# Fitting a small helical binder to a HEAT repeat protein

A tryptophan in a loop, close in sequence to two aspartates, is the landmark of this site on a HEAT repeat domain-containing protein from Streptomycetaceae. The starting design is a 71-residue minibinder that lays its first helix across the site. Every structure and outcome here comes from prediction, and none from experiment.

Target sequence: MTSNSLLSSVELPDPAGVLADTDWASLEHGRGSAADSPTMLAALFDADQDVRTEALRFLYGTLHHGNTLYDATVPTARYVAAILSDPRTTRAVDKKEYGFPGCIRAELLAWIASVAGEVTDEAEALYQRTADPLHDWPPAVAVQGLRPLLFSASVPYTEDADQHVREAALAACIPLLDDPRLLHHRRPLVPLVRTGLGTSEFWQRRALAVDALSAWGEDTSGLERPQNPHLSWADGCSEEPPF

Starting binder: MSEAFIEASYMFRKLLVIRRKRGEVKTDEEEDRLFVEVAVRAYGMSEEEAREQLERGIDEGLELYDRYFAR

Computed backbone of the complex, before any changes:
Amino acid sequence: MTSNSLLSSVELPDPAGVLADTDWASLEHGRGSAADSPTMLAALFDADQDVRTEALRFLYGTLHHGNTLYDATVPTARYVAAILSDPRTTRAVDKKEYGFPGCIRAELLAWIASVAGEVTDEAEALYQRTADPLHDWPPAVAVQGLRPLLFSASVPYTEDADQHVREAALAACIPLLDDPRLLHHRRPLVPLVRTGLGTSEFWQRRALAVDALSAWGEDTSGLERPQNPHLSWADGCSEEPPF
Amino acid sequence: MSEAFIEASYMFRKLLVIRRKRGEVKTDEEEDRLFVEVAVRAYGMSEEEAREQLERGIDEGLELYDRYFAR
Repeated sequence: MTSNSLLSSVELPDPAGVLADTDWASLEHGRGSAADSPTMLAALFDADQDVRTEALRFLYGTLHHGNTLYDATVPTARYVAAILSDPRTTRAVDKKEYGFPGCIRAELLAWIASVAGEVTDEAEALYQRTADPLHDWPPAVAVQGLRPLLFSASVPYTEDADQHVREAALAACIPLLDDPRLLHHRRPLVPLVRTGLGTSEFWQRRALAVDALSAWGEDTSGLERPQNPHLSWADGCSEEPPF
Repeated sequence: MSEAFIEASYMFRKLLVIRRKRGEVKTDEEEDRLFVEVAVRAYGMSEEEAREQLERGIDEGLELYDRYFAR
């Protein structure tokens, strides 16, 4: 038996089945019909690094355009979860000058983090203020339904040997753990969030760790409180705790 | 430029997609009203402040969000 209590029991789908069994032409992404999506998703494993880079740009910029959840984002999340364990995800990508460093696997985990971040309790509260509850947006409801699957796919990488994969996995797990079905997984992850994410060289990762621990009612007194180094004027805003 | 304006611009863009899909926003005037609603109701801006920021253009808020807050 696996000794890691953080592993989920939810079975991952077959990735070829996700691509073949989804009616992509009936769905939309940020640029219209999602009919092009199975070809672009399969291209994440193309032998040509430039093709893989274009597939990653499509994953972020079209299937999750502007961090918005589209109809096609939902089966894409199932596909991403299903391919995380493929050894080809350890291949490098040329991200030029954007994003966090890491391999394809780190990018896929960061994508899960972004998608899950759109359906947190905080996101729900925000949409309620304009009377646009997330339960009236079918892709958001579907993503919330996928949180156990996405957690099961992501949590094995929270102790990965690759630092960038490890940090991205922790970043993905945090928003997923807003799910009532997953709350019992918070406590086992606290040490990993504290030491694995709270000491990151990236201020965004450290801020996420502090915010998550605080939201979970955990002690943050031993963690450095990061400021956004590009927005020193942010101190003049009456905003709530660090982002 | 306030942090509230930056966040409101980003939230507005996402809400605009949703409301357009539902046929609830069709004109520029309706878009402007949506931005003000988001800025005031979700981010605590005054209506006057929201309309002043709207005249400056929302694209600046979206660019700043992408640069300093997102991902």

All substitutions are in the binder. Each variant is compared with the parent sequence, the best design up to that point, which changes only when a variant improves on it.

## Along the binder's first helix

What follows from glutamate 7 to phenylalanine, valine 17 to isoleucine and lysine 21 to asparagine? Glu7 has no lasting contact. Val17 rests on the target's Thr68 and Tyr70, and Lys21 pairs with its Glu28 and Asp71 while lying against Trp137.

Result: Computed binding goes down. Ile17 keeps only Tyr70, and neither Phe7 nor Asn21 engages the target. Losing lysine's charge and reach is a plausible cause, though the substitutions are not separated.

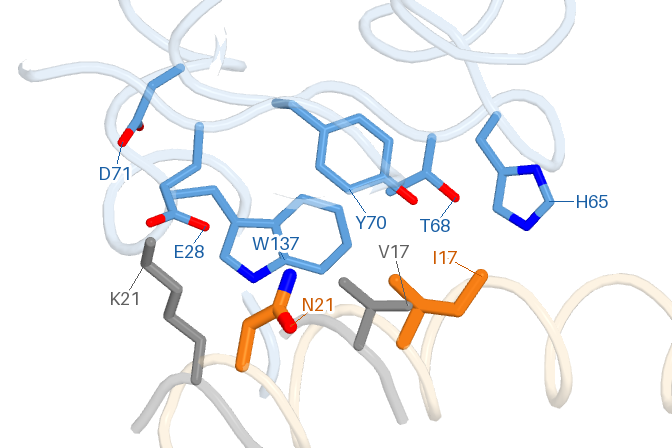
Valine 17 to isoleucine and lysine 21 to asparagine near the target's Glu28, Tyr70 and Trp137, with old side chains gray, new ones orange and target residues blue. Only one of the repeated predictions is pictured each time, with dashes for its possible hydrogen bonds; the text follows the consensus of the predictions, so the two can differ.

How do alanine 4 to arginine, arginine 19 to methionine and tyrosine 43 to threonine fare? Ala4 has no stable partner. Arg19 bonds to the target's Thr130 backbone and Asp132, and Tyr43, in the second helix, leans on its Leu126.

Result: This is expected to be a much weaker binder, with no reliable placement on the target. Methionine cannot replace arginine's salt bridge, which may contribute.

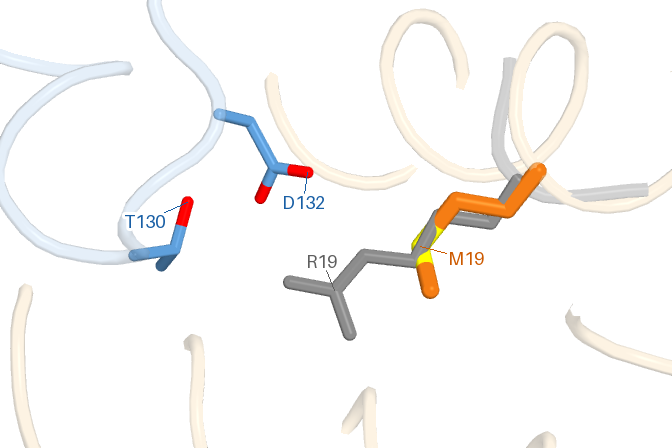
Arginine 19 to methionine, overlaid on the parent's pose, beside the target's Thr130 and Asp132.

What about arginine 13 to glutamine alone? Arg13 only grazes the target's Gly66.

Result: Computed binding holds steady. Gln13 brushes the target's His65, and binder Lys14 settles against Glu118. Arginine apparently contributes little in this parent.

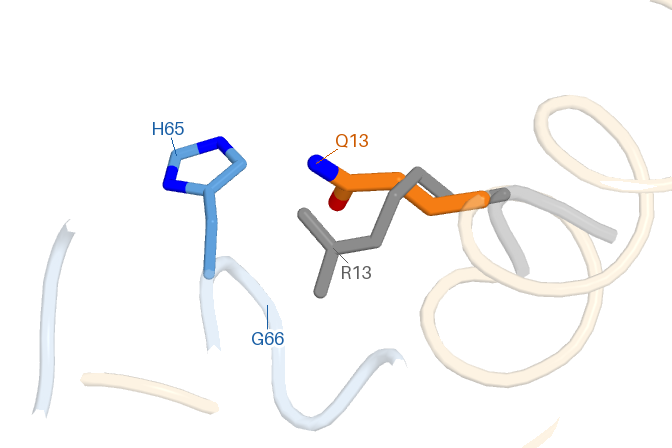
Arginine 13 to glutamine near the target's His65 and Gly66.

What does leucine 15 to lysine do? Leu15 nestles against the target's Tyr127, Thr130 and Asp132.

Result: The variant is expected to be a weaker binder. Lys15 gains a hydrogen bond to Thr130 and a salt bridge to Asp132 but leaves Tyr127. The polar bonds probably fail to repay the lost nonpolar packing and the cost of taking a charge out of water.

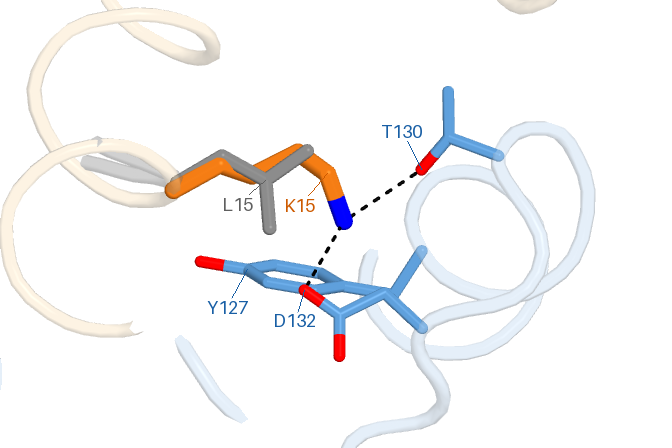
Leucine 15 to lysine among the target's Tyr127, Thr130 and Asp132.

## Around the target's Leu126 and the binder's second helix

Where do methionine 11 to phenylalanine, glycine 44 to aspartate and aspartate 66 to arginine lead? Met11 lies on the target's Leu126 and Tyr127. Gly44, in a loop, and Asp66, in the fourth helix, have no regular partners.

Result: Computed binding goes up, and this becomes the parent sequence. Phe11 keeps methionine's partners, Asp44 forms a salt bridge with the target's Arg129, and Arg66 makes no steady contact. Binder Ile18 reaches Tyr127, and the backbone bond to Arg129 passes from binder Ala42 to Arg41. Both the rigid ring and the new charge pair could help, but neither is tested alone.

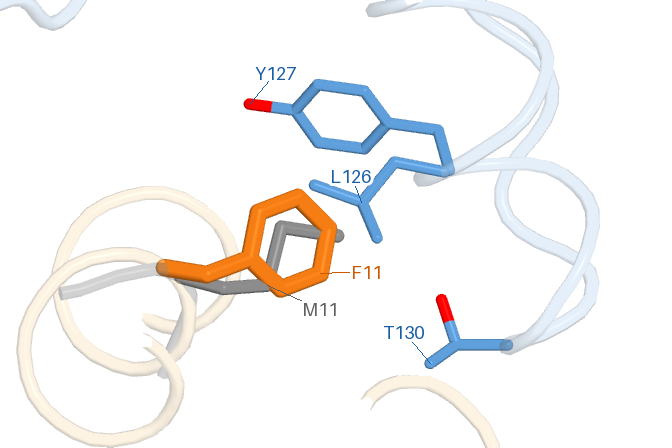
Methionine 11 to phenylalanine by the target's Leu126 and Tyr127.

What comes of isoleucine 18 to phenylalanine, tyrosine 43 to histidine and arginine 71 to methionine? Ile18 contacts the target's Tyr127 and Trp137, and Tyr43 its Leu126. The terminal Arg71 skims the target's Gly99 and Phe100.

Result: A weaker binder is expected. Phe18 keeps Trp137 but trades Tyr127 for Asp132 and Asp136, while binder Arg22 loses its bond to the Asp136 backbone. His43 hardly reaches Leu126, and Met71 lies against Gly99, Phe100 and Gln204. The larger ring at 18 may crowd the acidic loop, though the other substitutions could share the blame.

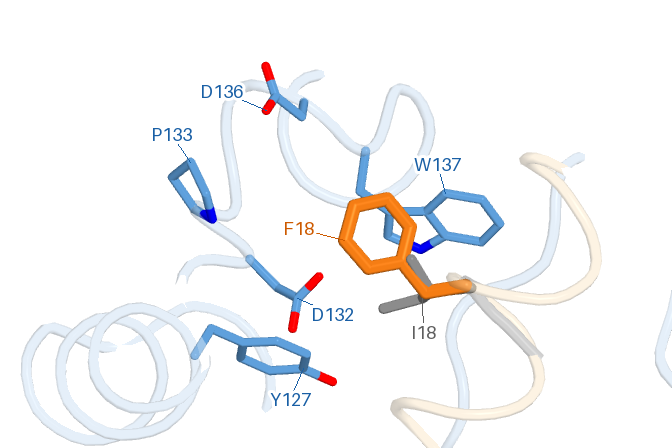
Isoleucine 18 to phenylalanine among the target's Tyr127, Asp132, Asp136 and Trp137.

How does the design respond to tyrosine 10 to arginine, tyrosine 43 to phenylalanine and glutamate 55 to aspartate? Tyr10 hydrogen-bonds to and rests on the target's Gly66 and Asn67. Tyr43 touches its Leu126, while Glu55, in the third helix, has no partner.

Result: Computed binding is about the same. Arg10 exchanges those loop contacts for a salt bridge with the target's Glu118, perhaps an even trade. Phe43 stays on Leu126, suggesting that the hydroxyl is dispensable there, and Asp55 remains unengaged.

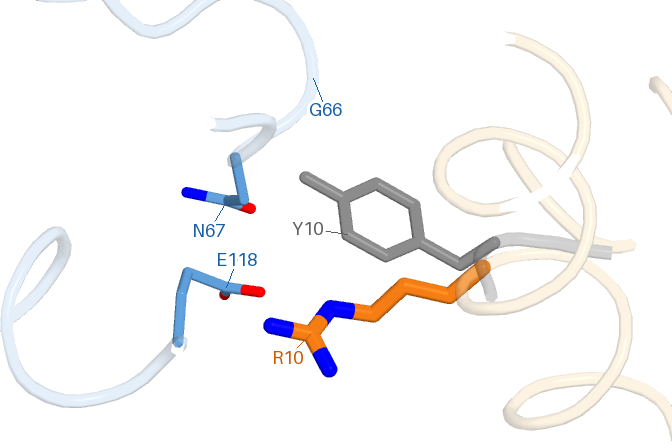
Tyrosine 10 to arginine near the target's Gly66, Asn67 and Glu118.

What is the effect of glutamate 37 to leucine? Glu37, in the second helix, just brushes the target's Thr130.

Result: No real change in binding is predicted. Leu37 is equally peripheral, so its nonpolar surface probably finds little to cover.

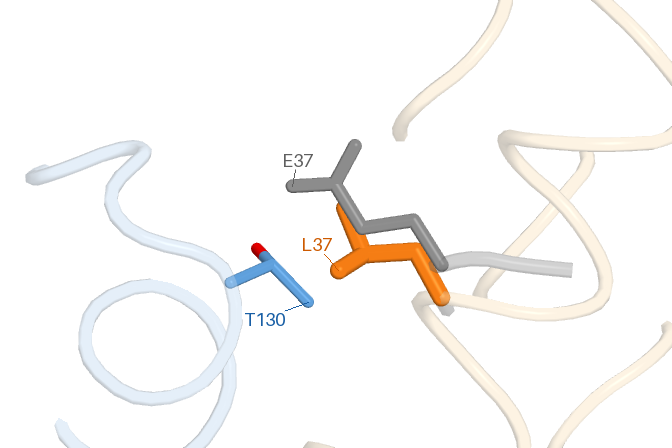
Glutamate 37 to leucine near the target's Thr130.

What happens with lysine 14 to leucine, arginine 22 to lysine and valine 38 to alanine? Lys14 touches the target's Asn67 and pairs with its Glu118. Arg22 bonds to the target's Asp132 and Asp136 backbone, and Val38 grazes its Thr130.

Result: Computed binding goes down sharply, and no dependable pose emerges. Leucine cannot pair with Glu118, and lysine lacks arginine's broad hydrogen-bonding head, so either loss could matter.

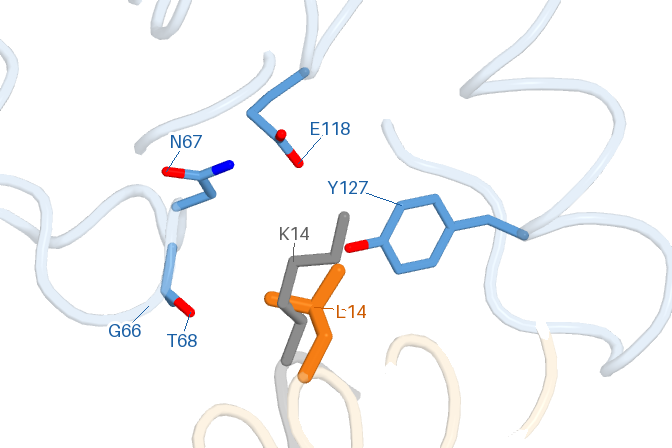
Lysine 14 to leucine, overlaid on the parent's pose, near the target's Asn67 and Glu118.

And glutamate 31 to lysine? Glu31, in the second helix, has no sustained contact with the target.

Result: Predicted binding stays level. Lys31 finds no partner either, so the reversed charge is probably too remote to count.

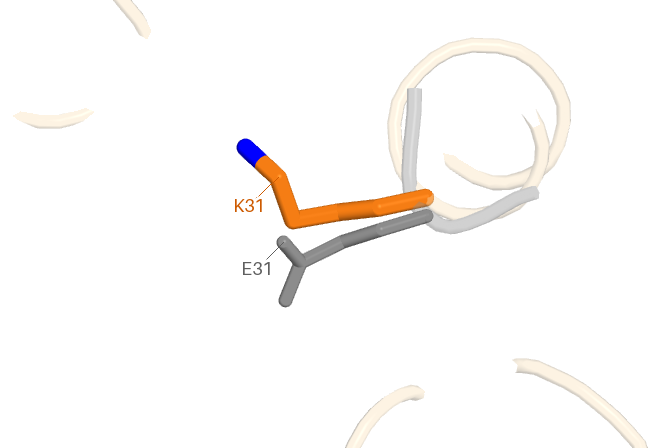
Glutamate 31 to lysine, with no target residue close enough to draw.

## The target's Gly66 and Asn67 loop

What does tyrosine 10 to asparagine bring? Tyr10 lies against the target's Gly66 and Asn67, hydrogen-bonding to both.

Result: This is expected to be a stronger binder, and it becomes the parent sequence. Asn10 keeps the bond to Asn67, while binder Arg13 now rests on Gly66 and bonds to its backbone. Binder Lys14 packs against Glu118, although the fourth helix gives up contacts with the target's Asn228 and Leu231. The smaller side chain seems to make room for Arg13 at the loop.

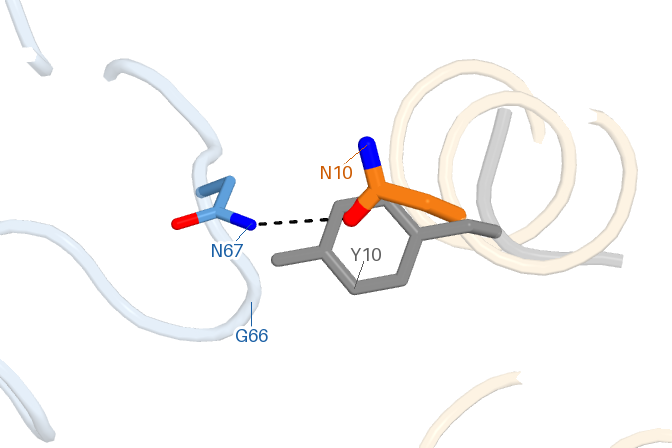
Tyrosine 10 to asparagine beside the target's Gly66 and Asn67.

How do arginine 13 to glutamine, glutamate 37 to leucine and tyrosine 43 to phenylalanine combine? Arg13 holds the target's Gly66 backbone, Glu37 skims its Thr130, and Tyr43 meets its Leu126.

Result: Computed binding goes down. Leu37 rests on Thr130 and Phe43 on Leu126, but Gln13 scarcely reaches Gly66. Binder Arg67 and Tyr68 also lose contacts. The missing backbone bond is a likely contributor.

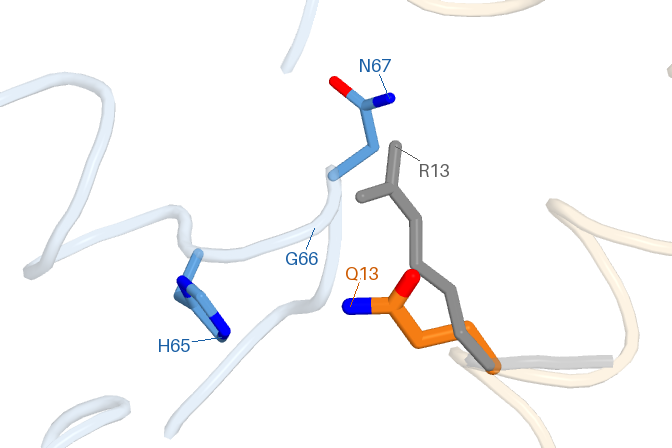
Arginine 13 to glutamine by the target's Gly66 and Asn67.

What does arginine 13 to glutamine do by itself in this parent? Here Arg13 both touches and hydrogen-bonds to the target's Gly66.

Result: The single substitution is expected to give a weaker binder. Gln13 merely brushes the target's His65, Gly66 and Thr68, and binder Asn10 loses its bond to the target's Asn67. This substitution was neutral alongside Tyr10, so arginine's value appears to depend on its neighbour letting it reach the loop.

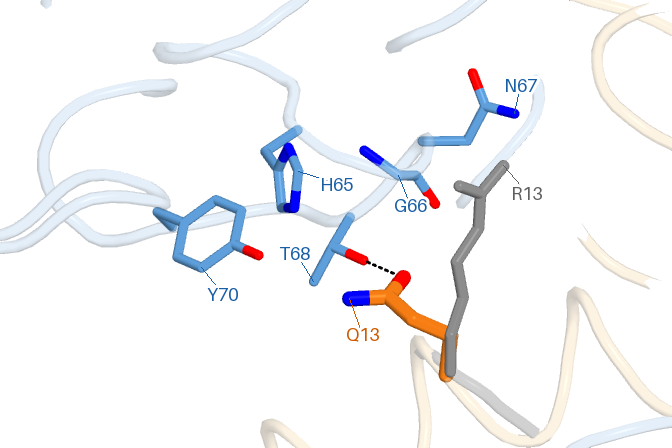
Arginine 13 to glutamine near the target's His65, Gly66 and Thr68.

What if arginine 13 to glutamine comes with arginine 22 to glutamate and arginine 66 to glutamate? Arg13 binds the target's Gly66, Arg22 its Asp132 and Asp136 backbone, and binder Arg66 now lies on the target's Tyr98.

Result: Computed binding goes down steeply. Gln13 only skims the loop, Glu22 has no steady contact, and binder Glu66 hydrogen-bonds to the target's Asn67. The drop exceeds that from Gln13 alone, plausibly because the target's aspartates repel Glu22, though Glu66 may contribute.

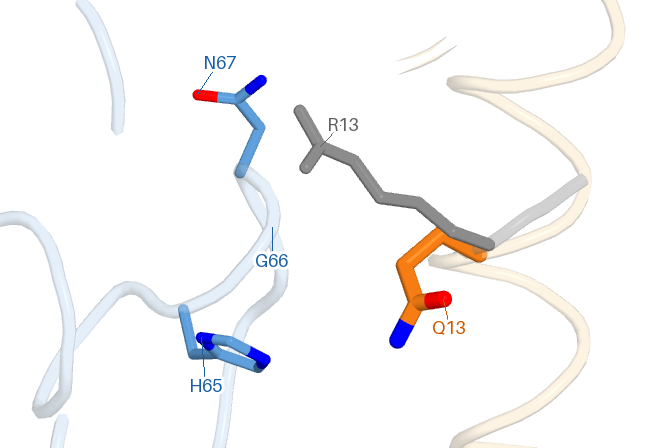
Arginine 13 to glutamine beside the target's His65, Gly66 and Asn67.

## The edges of the interface

What follows from arginine 67 to asparagine? Binder Arg67, in the fourth helix, rests against the target's Tyr98.

Result: A weaker binder is expected. The new asparagine has no lasting contact, the pose shifts, and binder Asn10 and Arg13 lose their bonds to the target's loop. Arginine's long side chain may brace the whole binder against the aromatic ring.

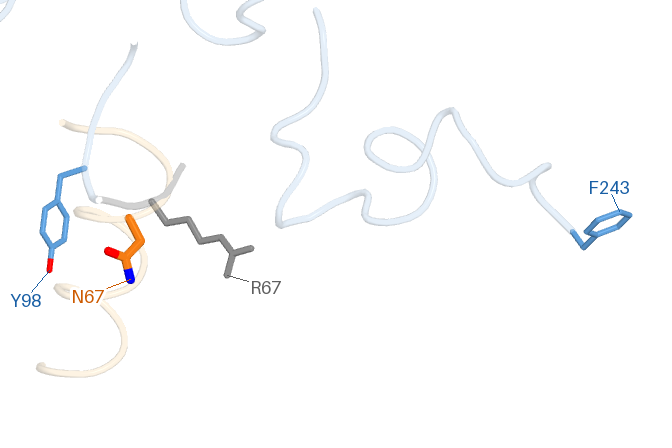
Binder arginine 67 to asparagine near the target's Tyr98 and Phe243.

How do glutamate 3 to aspartate, arginine 22 to aspartate and glutamate 24 to proline fare? Glu3 touches the target's Leu231, Arg22 bonds to its Asp132 and Asp136 backbone, and Glu24, in a loop, sits near the like-charged Asp132.

Result: Computed binding goes far down, leaving no trustworthy pose. Asp22 would bring a negative charge to an acidic loop, and proline could distort the binder's turn. Every variant replacing Arg22 fares much worse, though none changes it alone.

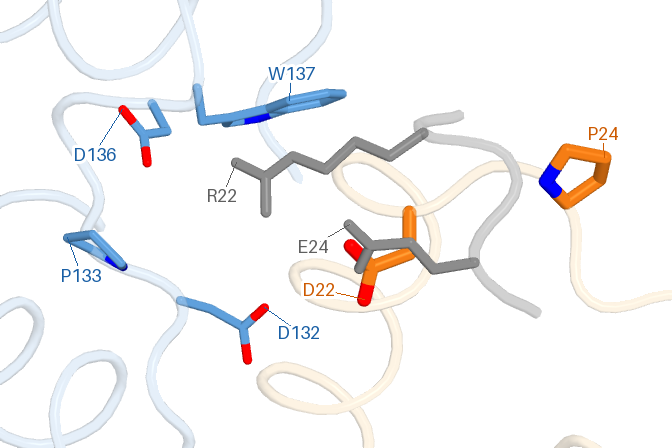
Arginine 22 to aspartate and glutamate 24 to proline, overlaid on the parent's pose, near the target's Asp132 and Asp136.

## What this target wants

The best design carries tyrosine 10 to asparagine, methionine 11 to phenylalanine, glycine 44 to aspartate and aspartate 66 to arginine. It is expected to be a much stronger binder than the starting design, with a confidently modelled interface.

Final binder: MSEAFIEASNFFRKLLVIRRKRGEVKTDEEEDRLFVEVAVRAYDMSEEEAREQLERGIDEGLELYRRYFAR

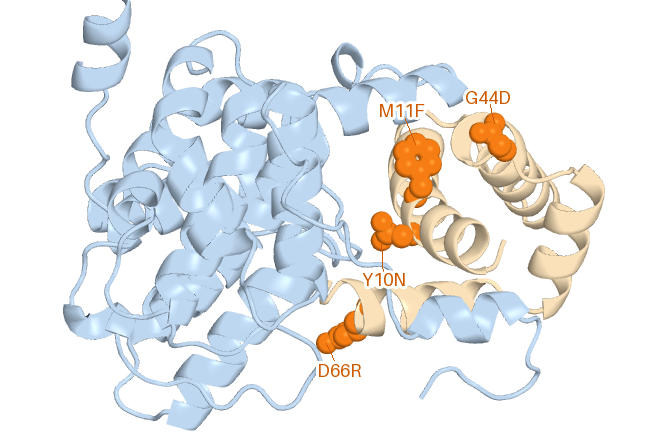
The final complex, target pale blue and binder pale orange, with side chains that differ from the start as orange spheres.

The predictions favor a first helix with nonpolar Phe11, Leu15 and Ile18 against the target's Leu126, Tyr127 and Trp137. Around them belong long, positive side chains: Lys14 for the target's Glu118, Lys21 for its Glu28, and Arg19 and Arg22 for its Asp132. Small, polar Asn10 works with Arg13 at the target's Gly66 and Asn67. Farther out, the favored design has an aromatic ring at 43 on the target's Leu126, Asp44 facing its Arg129, and Arg67 on its Tyr98.

Single substitutions support the choices at binder positions 10, 13, 15 and 67, while the rest depend on contacts and combined changes. The predictions argue against lysine at 15, shortening Arg13 once Asn10 is present, and shortening Arg67. Less directly, they discourage a bulky ring at 18, an acid at 22, and stripping positive charge from the face that meets the target's acidic residues.